User: What surface does this minibinder cover on its target, a MarR-family DNA-binding transcriptional regulator from Acidaminobacter?

Target: MSEASNEKKYIIAKLFHELSMTVKQTMRREFESLGLTMPQSMVIGMLIKRGTMKVSELSEALGFTNSTVSGILDRLEKQGIVQRDRSPEDRRVVYISITDAFLAKHKGFSECLTRNFENLLQGAEEEELSAILKGLTTLQSVLKSQEERPL

Starting binder: SEEERRTARALAEEFGIGEEDGSRHLRVVKRKSPLLYRLLRALAKAGLSEEIAFMLFLFFLYSQ

Folding the sequences together gives this model.
Amino acid sequence: MSEASNEKKYIIAKLFHELSMTVKQTMRREFESLGLTMPQSMVIGMLIKRGTMKVSELSEALGFTNSTVSGILDRLEKQGIVQRDRSPEDRRVVYISITDAFLAKHKGFSECLTRNFENLLQGAEEEELSAILKGLTTLQSVLKSQEERPL
Amino acid sequence: SEEERRTARALAEEFGIGEEDGSRHLRVVKRKSPLLYRLLRALAKAGLSEEIAFMLFLFFLYSQ
């Protein structure tokens, strides 16, 4: 096993960590300006992409218990971000949607949640984009080949 | 497994949720992206709990 090969693996892991922290800081600034936690932002993002959802669908999609989802929704409803509507056909069914008021006031935030990586690459030269794409594609291929091995 | 429990605990701490929620969340991730799941376990082993939470945040924003 080559020491040079081990050194490259370490540098790659360090770069991945540092890049992840940079992306995290940029996105964290955006949702923290609204006083949102990461789980709360995940719920908002799901609703923006999928539209109106039942509480049970949110719980299943995110893998959170109903109690945890209900607590998140209580907070978001109090902030005017989401609204609950009971089904007229079955009052046990509650539908969740993003309020029009939130969407109207925070169009940039909505776009950020769905396209934030593209915004971070704004201004990058074509040559830079090509290099990034090649590196990430190569990394993905390497990681995918290790997926064939049992964990 | 111990690695799975470590990963679930790290996630639960970073998200401020219960360990059951962390475990359930990871089962969803494992089903949808075994590759990401392997990465998260490696991050937990390395003690990089903040990275776990953020990678999951990105996954759910972009995987839908």
């Amino acid at each position: 096993m080559s020491e040079a090969s081990n050194e490259k693996k370490y540098i790659i892991a360090k770069l991945f960590h540092e890049l992840s922290m940079t992306v995290k800081q940029t996105m964290r600034r955006e949702f923290e300006s609204l006083g949102l936690t990461m789980p709360q932002s995940m719920v908002i993002g799901m609703l923006i992409k999928r539209g109106t959802m039942k509480v049970s669908e949110l719980s299943e999609a995110l893998g959170f218990t109903n109690s945890t989802v209900s607590g998140i929704l209580d907070r978001l409803e109090k902030q005017g971000i989401v609204q609950r509507d009971r089904s007229p056909e079955d009052r046990r069914v509650v539908y969740i949607s993003i309020t029009d008021a939130f969407l109207a006031k925070h169009k940039g935030f909505s776009e950020c949640l769905t396209r934030n990586f593209e915004n971070l690459l704004q201004g990058a030269e074509e040559e830079e984009l090509s290099a990034i794409l090649k590196g990430l594609t190569t990394l993905q291929s390497v990681l995918k080949s290790q997926e064939e091995r049992p964990l | 497994s111990e690695e799975e429990r470590r990963t679930a605990r790290a996630l639960a701490e970073e998200f401020g949720i219960g360990e059951e929620d962390g475990s359930r969340h990871l089962r969803v991730v494992k089903r949808k992206s075994p590759l990401l799941y392997r990465l998260l376990r490696a991050l937990a082993k390395a003690g990089l709990s903040e990275e776990i939470a953020f990678m999951l945040f990105l996954f759910f924003l972009y995987s839908q």

Expert: It covers a largely hydrophobic helical face, including target Met27, Met38 and Met42, and the loop from target Gly63 to Thr65. Binder helix 4 lies against the face, and helix 2 meets the loop. All structures and effects here come from comparing computer predictions, and none is measured.

User: What does the binder mutation pair Asp21→Arg/Tyr37→Val do?

Expert: It is predicted to weaken binding greatly, and no reliable bound arrangement emerges. Asp21, in helix 2, hydrogen-bonds to target Thr65 and Thr68, while Tyr37 has no persistent contact. Arginine cannot accept hydrogen bonds as aspartate does, a plausible cause, though the mutations are not separated.

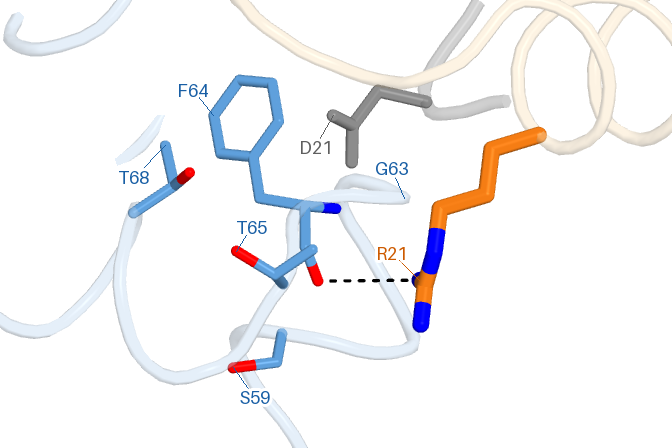
Asp21→Arg near target Phe64, Thr65 and Thr68, with the old side chain gray, the new one orange and target residues blue. Only one of the repeated predictions is pictured each time, with dashes for its possible hydrogen bonds; the text follows the consensus of the predictions, so the two can differ.

User: And Val28→Leu, also in helix 2?

Expert: The calculation is essentially indifferent. Valine grazes the target from Glu60 to Gly63, and the longer leucine settles against target Leu62 without clear benefit. The starting design remains the parent.

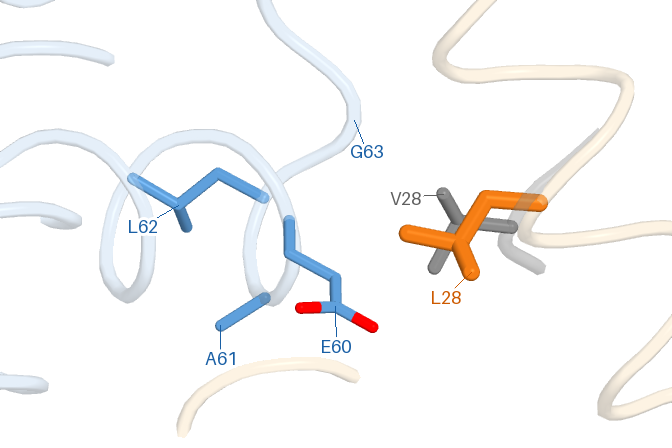
Val28→Leu beside target Glu60, Ala61, Leu62 and Gly63.

User: What about Leu58→Val in helix 4?

Expert: The modelled interface is about as good as before. Leucine rests against target Met27 and Phe117, whereas valine only brushes Met27, so that packing seems dispensable. The mutation is not kept.

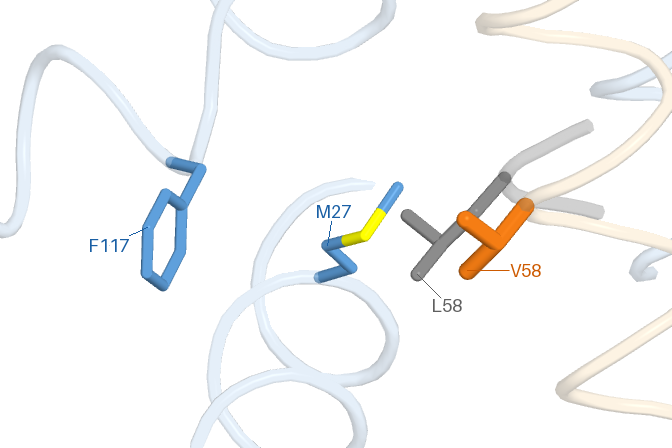
Leu58→Val with target Met27 and Phe117.

User: Does Arg41→Gln in helix 3 matter?

Expert: It is expected neither to help nor to hurt. Neither side chain holds a contact with the target, and although binder Glu51 gains a salt bridge to target Lys24, the parent stays.

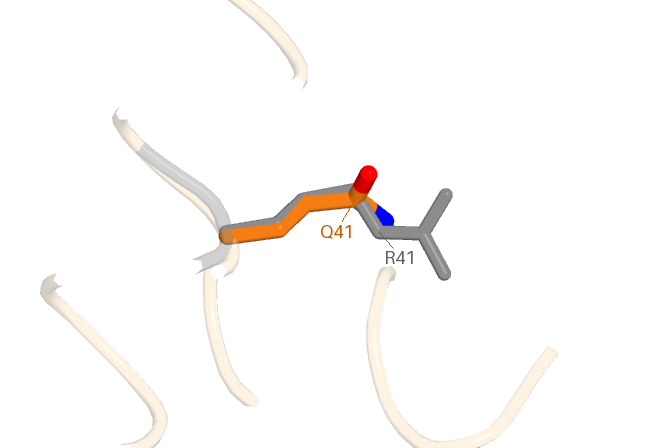
Arg41→Gln, with the old binder laid onto the new pose and no target residue near enough to draw.

User: How does His25→Thr in helix 2 fare?

Expert: The modelled interface improves, making this the new parent. Histidine hydrogen-bonds to the backbone of target Leu62 and leans on Phe64. Threonine gives up that packing but bonds to the backbones of both Leu62 and Gly63, while the main-chain bond to Gly63 persists. A short hydroxyl side chain probably fits this exposed backbone better.

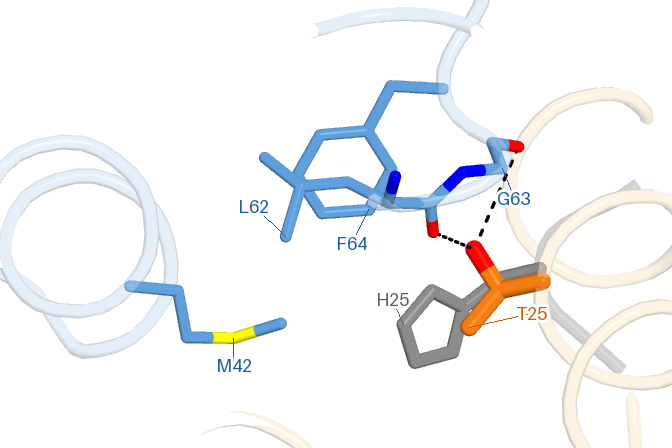
His25→Thr beside target Leu62, Gly63 and Phe64.

User: What happens with Leu11→Ile in helix 1?

Expert: It is predicted to strengthen binding and joins Thr25 in the parent. Neither residue consistently touches the target, so direct contacts do not explain the gain. Elsewhere, binder Tyr62 recovers a hydrogen bond to the backbone of target Asn116.

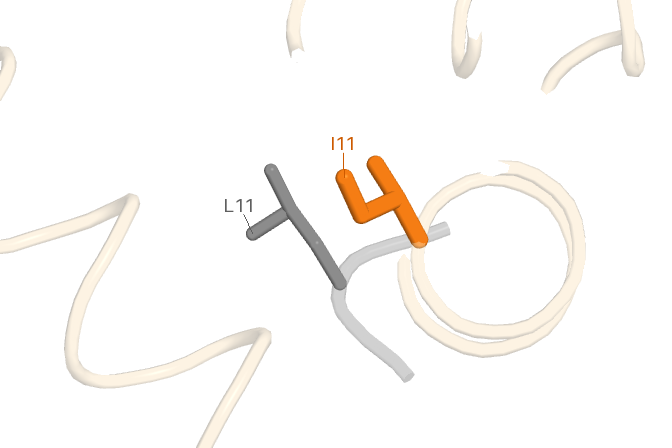
Leu11→Ile, with no target residue close enough to show.

User: And Phe15→Met/Glu20→Ala?

Expert: This pair is strongly disfavored by the calculation. In helix 1, methionine meets the same target Met38, Pro39 and Met42 as phenylalanine, while in helix 2 alanine nearly loses the glutamate's contact with target Thr65. Either the missing ring or the shortened side chain could be responsible.

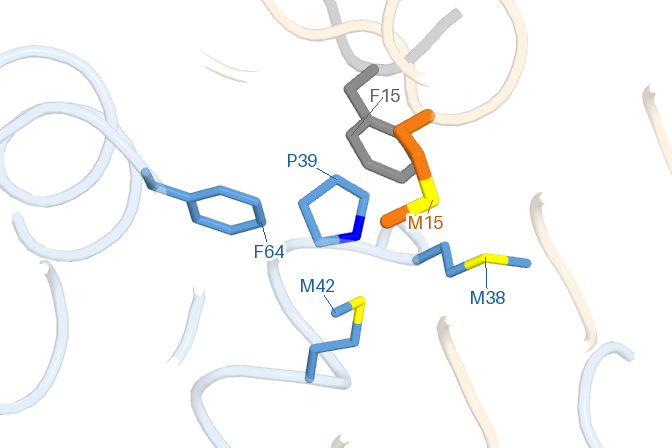
Phe15→Met against target Met38, Pro39 and Met42.

User: What about Leu39→Val/Phe60→Gln?

Expert: The modelled interface deteriorates. Position 39, in helix 3, loses only a glancing contact with target Leu151. In helix 4, glutamine still reaches target Met42 and Leu62, but a polar amide may suit these greasy neighbors less than a ring does. The step cannot apportion the loss.

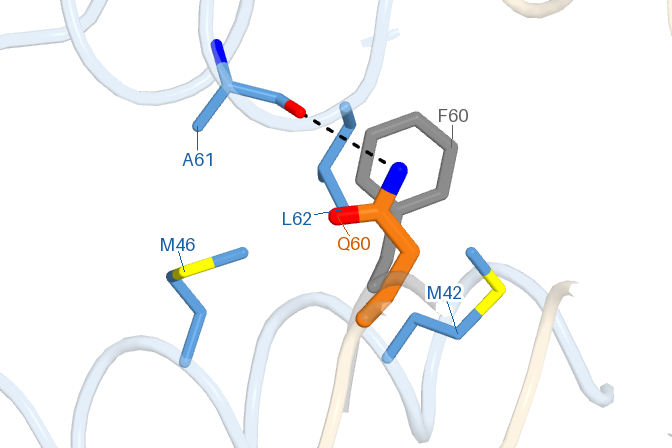
Phe60→Gln near target Met42 and Leu62.

User: What does Arg24→Ala do in helix 2?

Expert: It is expected to hurt badly. Arginine lies along target Gly63 and Thr65, whereas alanine scarcely reaches Gly63, and binder Glu20 loses Thr65 too. With no salt bridge involved, the long side chain's cover over the loop is probably what counts.

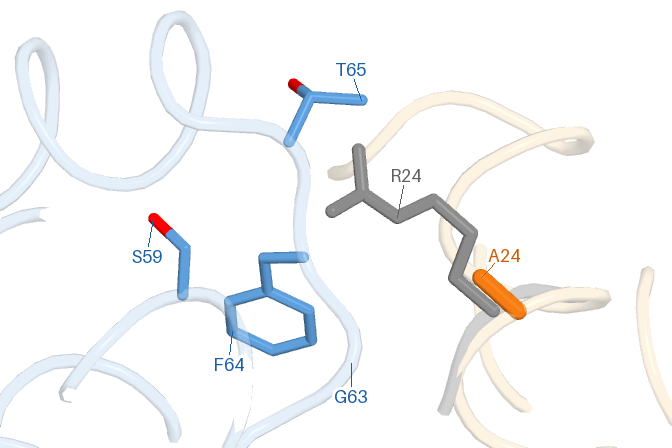
Arg24→Ala over target Gly63, Phe64 and Thr65.

User: How about Glu20→Tyr/Gln64→Ile?

Expert: Predicted binding weakens sharply. Tyrosine trades target Thr65 for Leu62, Gly63 and Phe64, and binder Asp21 loses its hydrogen bonds to Thr65. At the binder's C-terminus, glutamine touches target Lys49 and hydrogen-bonds to Arg50, while isoleucine only skims them. The disturbed loop contacts are a likely, though unisolated, cause.

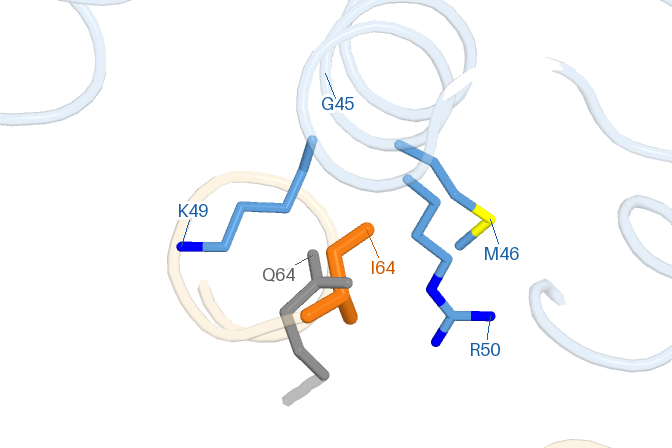
Gln64→Ile near target Lys49 and Arg50.

User: And Phe15→Met/Gln64→Leu?

Expert: The calculation disfavors it. Methionine again keeps the ring's partners. Leucine moves against target Met46 and makes a main-chain bond to Lys49, but loses the bond to Arg50. Both pairs containing Met15 fall behind, which casts suspicion on it without settling the matter.

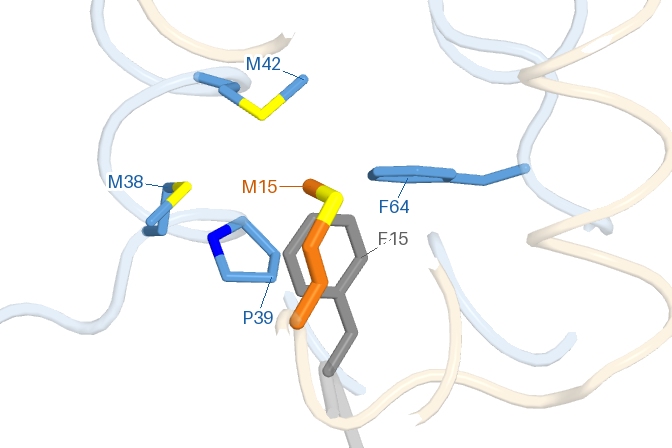
Phe15→Met with target Met38, Pro39 and Met42.

User: What does Tyr62→Phe do in helix 4?

Expert: Predicted binding hardly changes, and the parent stays. The hydrogen bonds to the backbones of target Cys112 and Asn116 vanish, but the ring stays against Met27 and Thr114 and reaches Phe117. The hydroxyl appears optional.

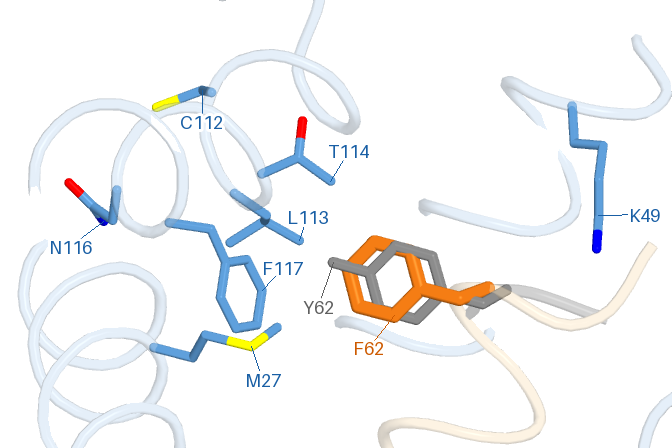
Tyr62→Phe among target Met27, Cys112, Thr114, Asn116 and Phe117.

User: What about Phe15→Glu?

Expert: The modelled interface deteriorates severely. Glutamate retains target Pro39 but loses Met38 and Met42. This single mutation suggests that the patch needs a large nonpolar partner and accepts a charge poorly.

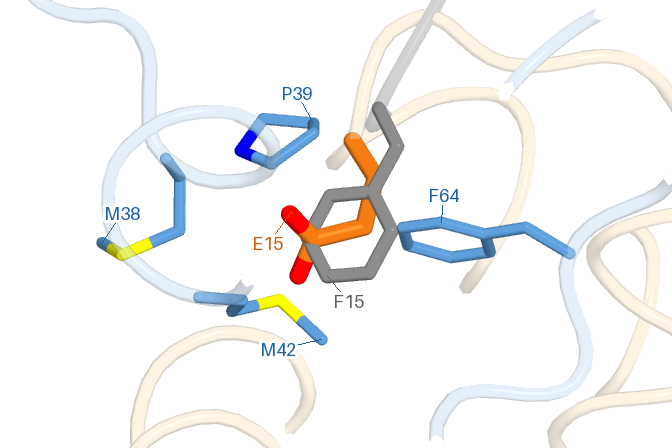
Phe15→Glu beside target Met38, Pro39 and Met42.

User: And Leu61→Val in helix 4?

Expert: It is roughly neutral in the calculation and is not adopted. A main-chain bond to target Lys49 gives way to packing against Met42 and Gly45, while binder Thr25 loses its bonds to target Gly63. Gains and losses may cancel.

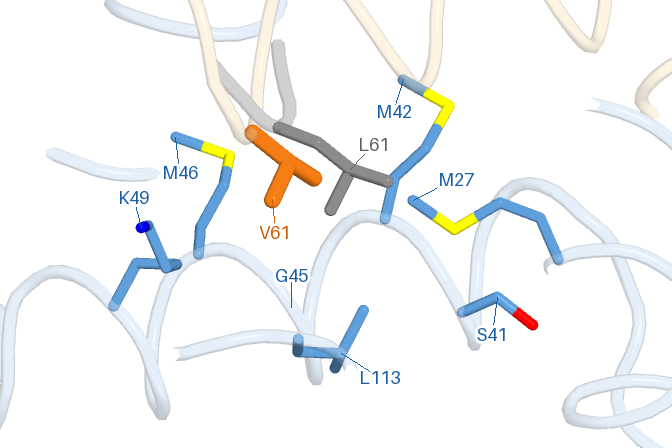
Leu61→Val near target Met42, Gly45 and Lys49.

User: How does Leu56→Val/Gln64→Ala fare?

Expert: The pair is expected to help, and both mutations enter the parent. Position 56, in helix 4, has no lasting target contact either way, and alanine largely lets go of target Lys49 and Arg50. Elsewhere, binder Asp21 regains packing with target Thr65, Leu35 meets target Lys144, and Glu51 hydrogen-bonds to target His17. The binder may seat itself better, but neither mutation can be credited alone.

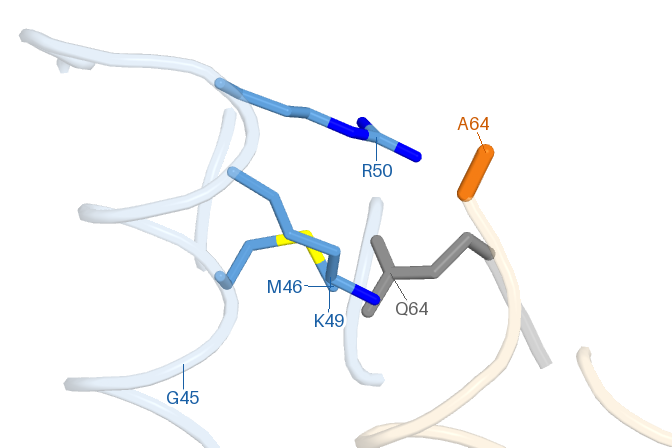
Gln64→Ala near target Lys49 and Arg50.

User: What about Pro34→Tyr in helix 3?

Expert: No real change in binding is predicted, so proline stays. Both residues merely graze target Glu147, and the added ring finds no new partner.

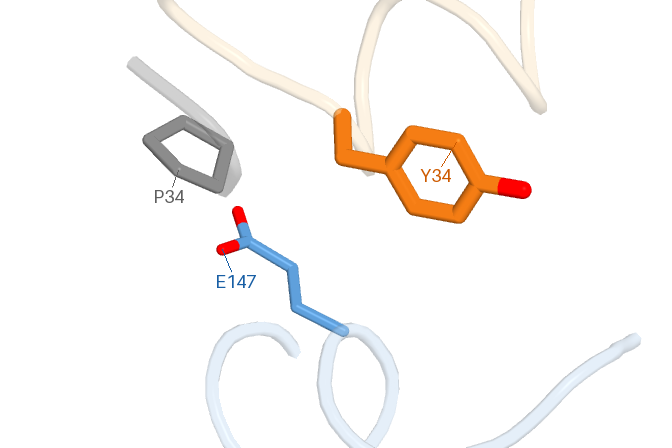
Pro34→Tyr next to target Glu147.

User: And Thr25→Gln/Phe60→Asp?

Expert: Together they are expected to hurt greatly. Glutamine keeps the bond to the backbone of target Leu62 and touches Phe64, but loses the bonds to Gly63. Aspartate keeps target Met42 while losing Leu62 and the main-chain bond to Lys49. Both the weaker hold on the loop and a charge beside methionine could contribute.

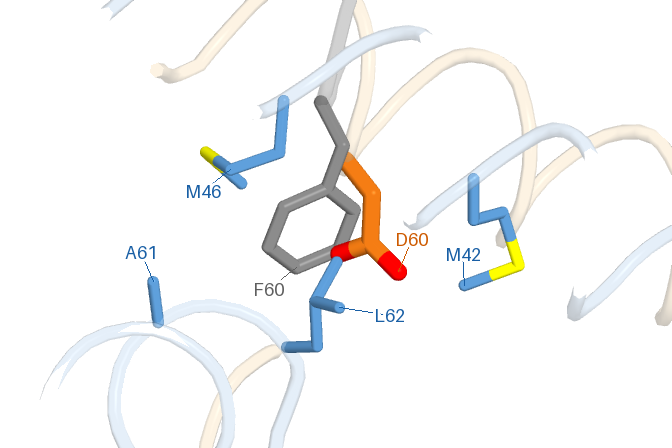
Phe60→Asp near target Met42 and Leu62.

User: Which design comes out best, and what does this target want?

Expert: The best carries Leu11→Ile/His25→Thr/Leu56→Val/Gln64→Ala. Its modelled interface is confident and far better than the starting one.

Final binder: SEEERRTARAIAEEFGIGEEDGSRTLRVVKRKSPLLYRLLRALAKAGLSEEIAFMVFLFFLYSA

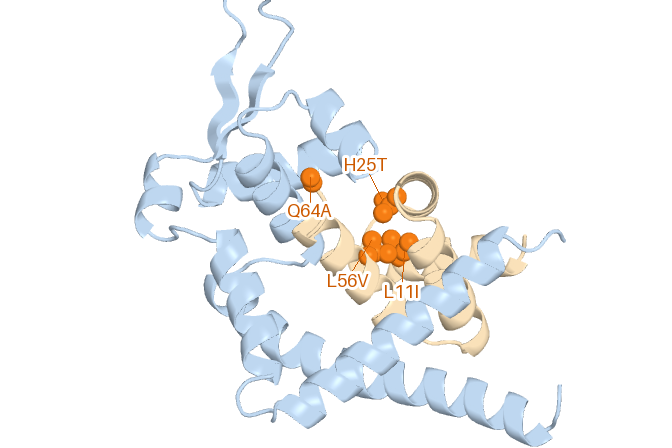
The final complex, with the target pale blue, the binder pale orange and the side chains that differ from the start as orange spheres.

The predictions favor large hydrophobic side chains over the target's methionine-rich face. Binder Phe15 against target Met38, Pro39 and Met42 is the clearest case, and Phe60 is supported by paired mutations. Binder Phe54 and Phe57 also cover this face but are untested.

At the target loop, they favor the long Arg24 and the short, hydrogen-bonding Thr25, and, on evidence from pairs only, keeping Glu20 and Asp21. Ile11 and the Val56/Ala64 pair are favored with little direct contact, while binder positions 28, 34, 41, 58, 61 and 62 tolerate the substitutions tried.

The calculations argue against a charge at binder position 15 or a truncation at 24 and, less certainly, against polar residues at 60 or changes that loosen Asp21's hold on target Thr65.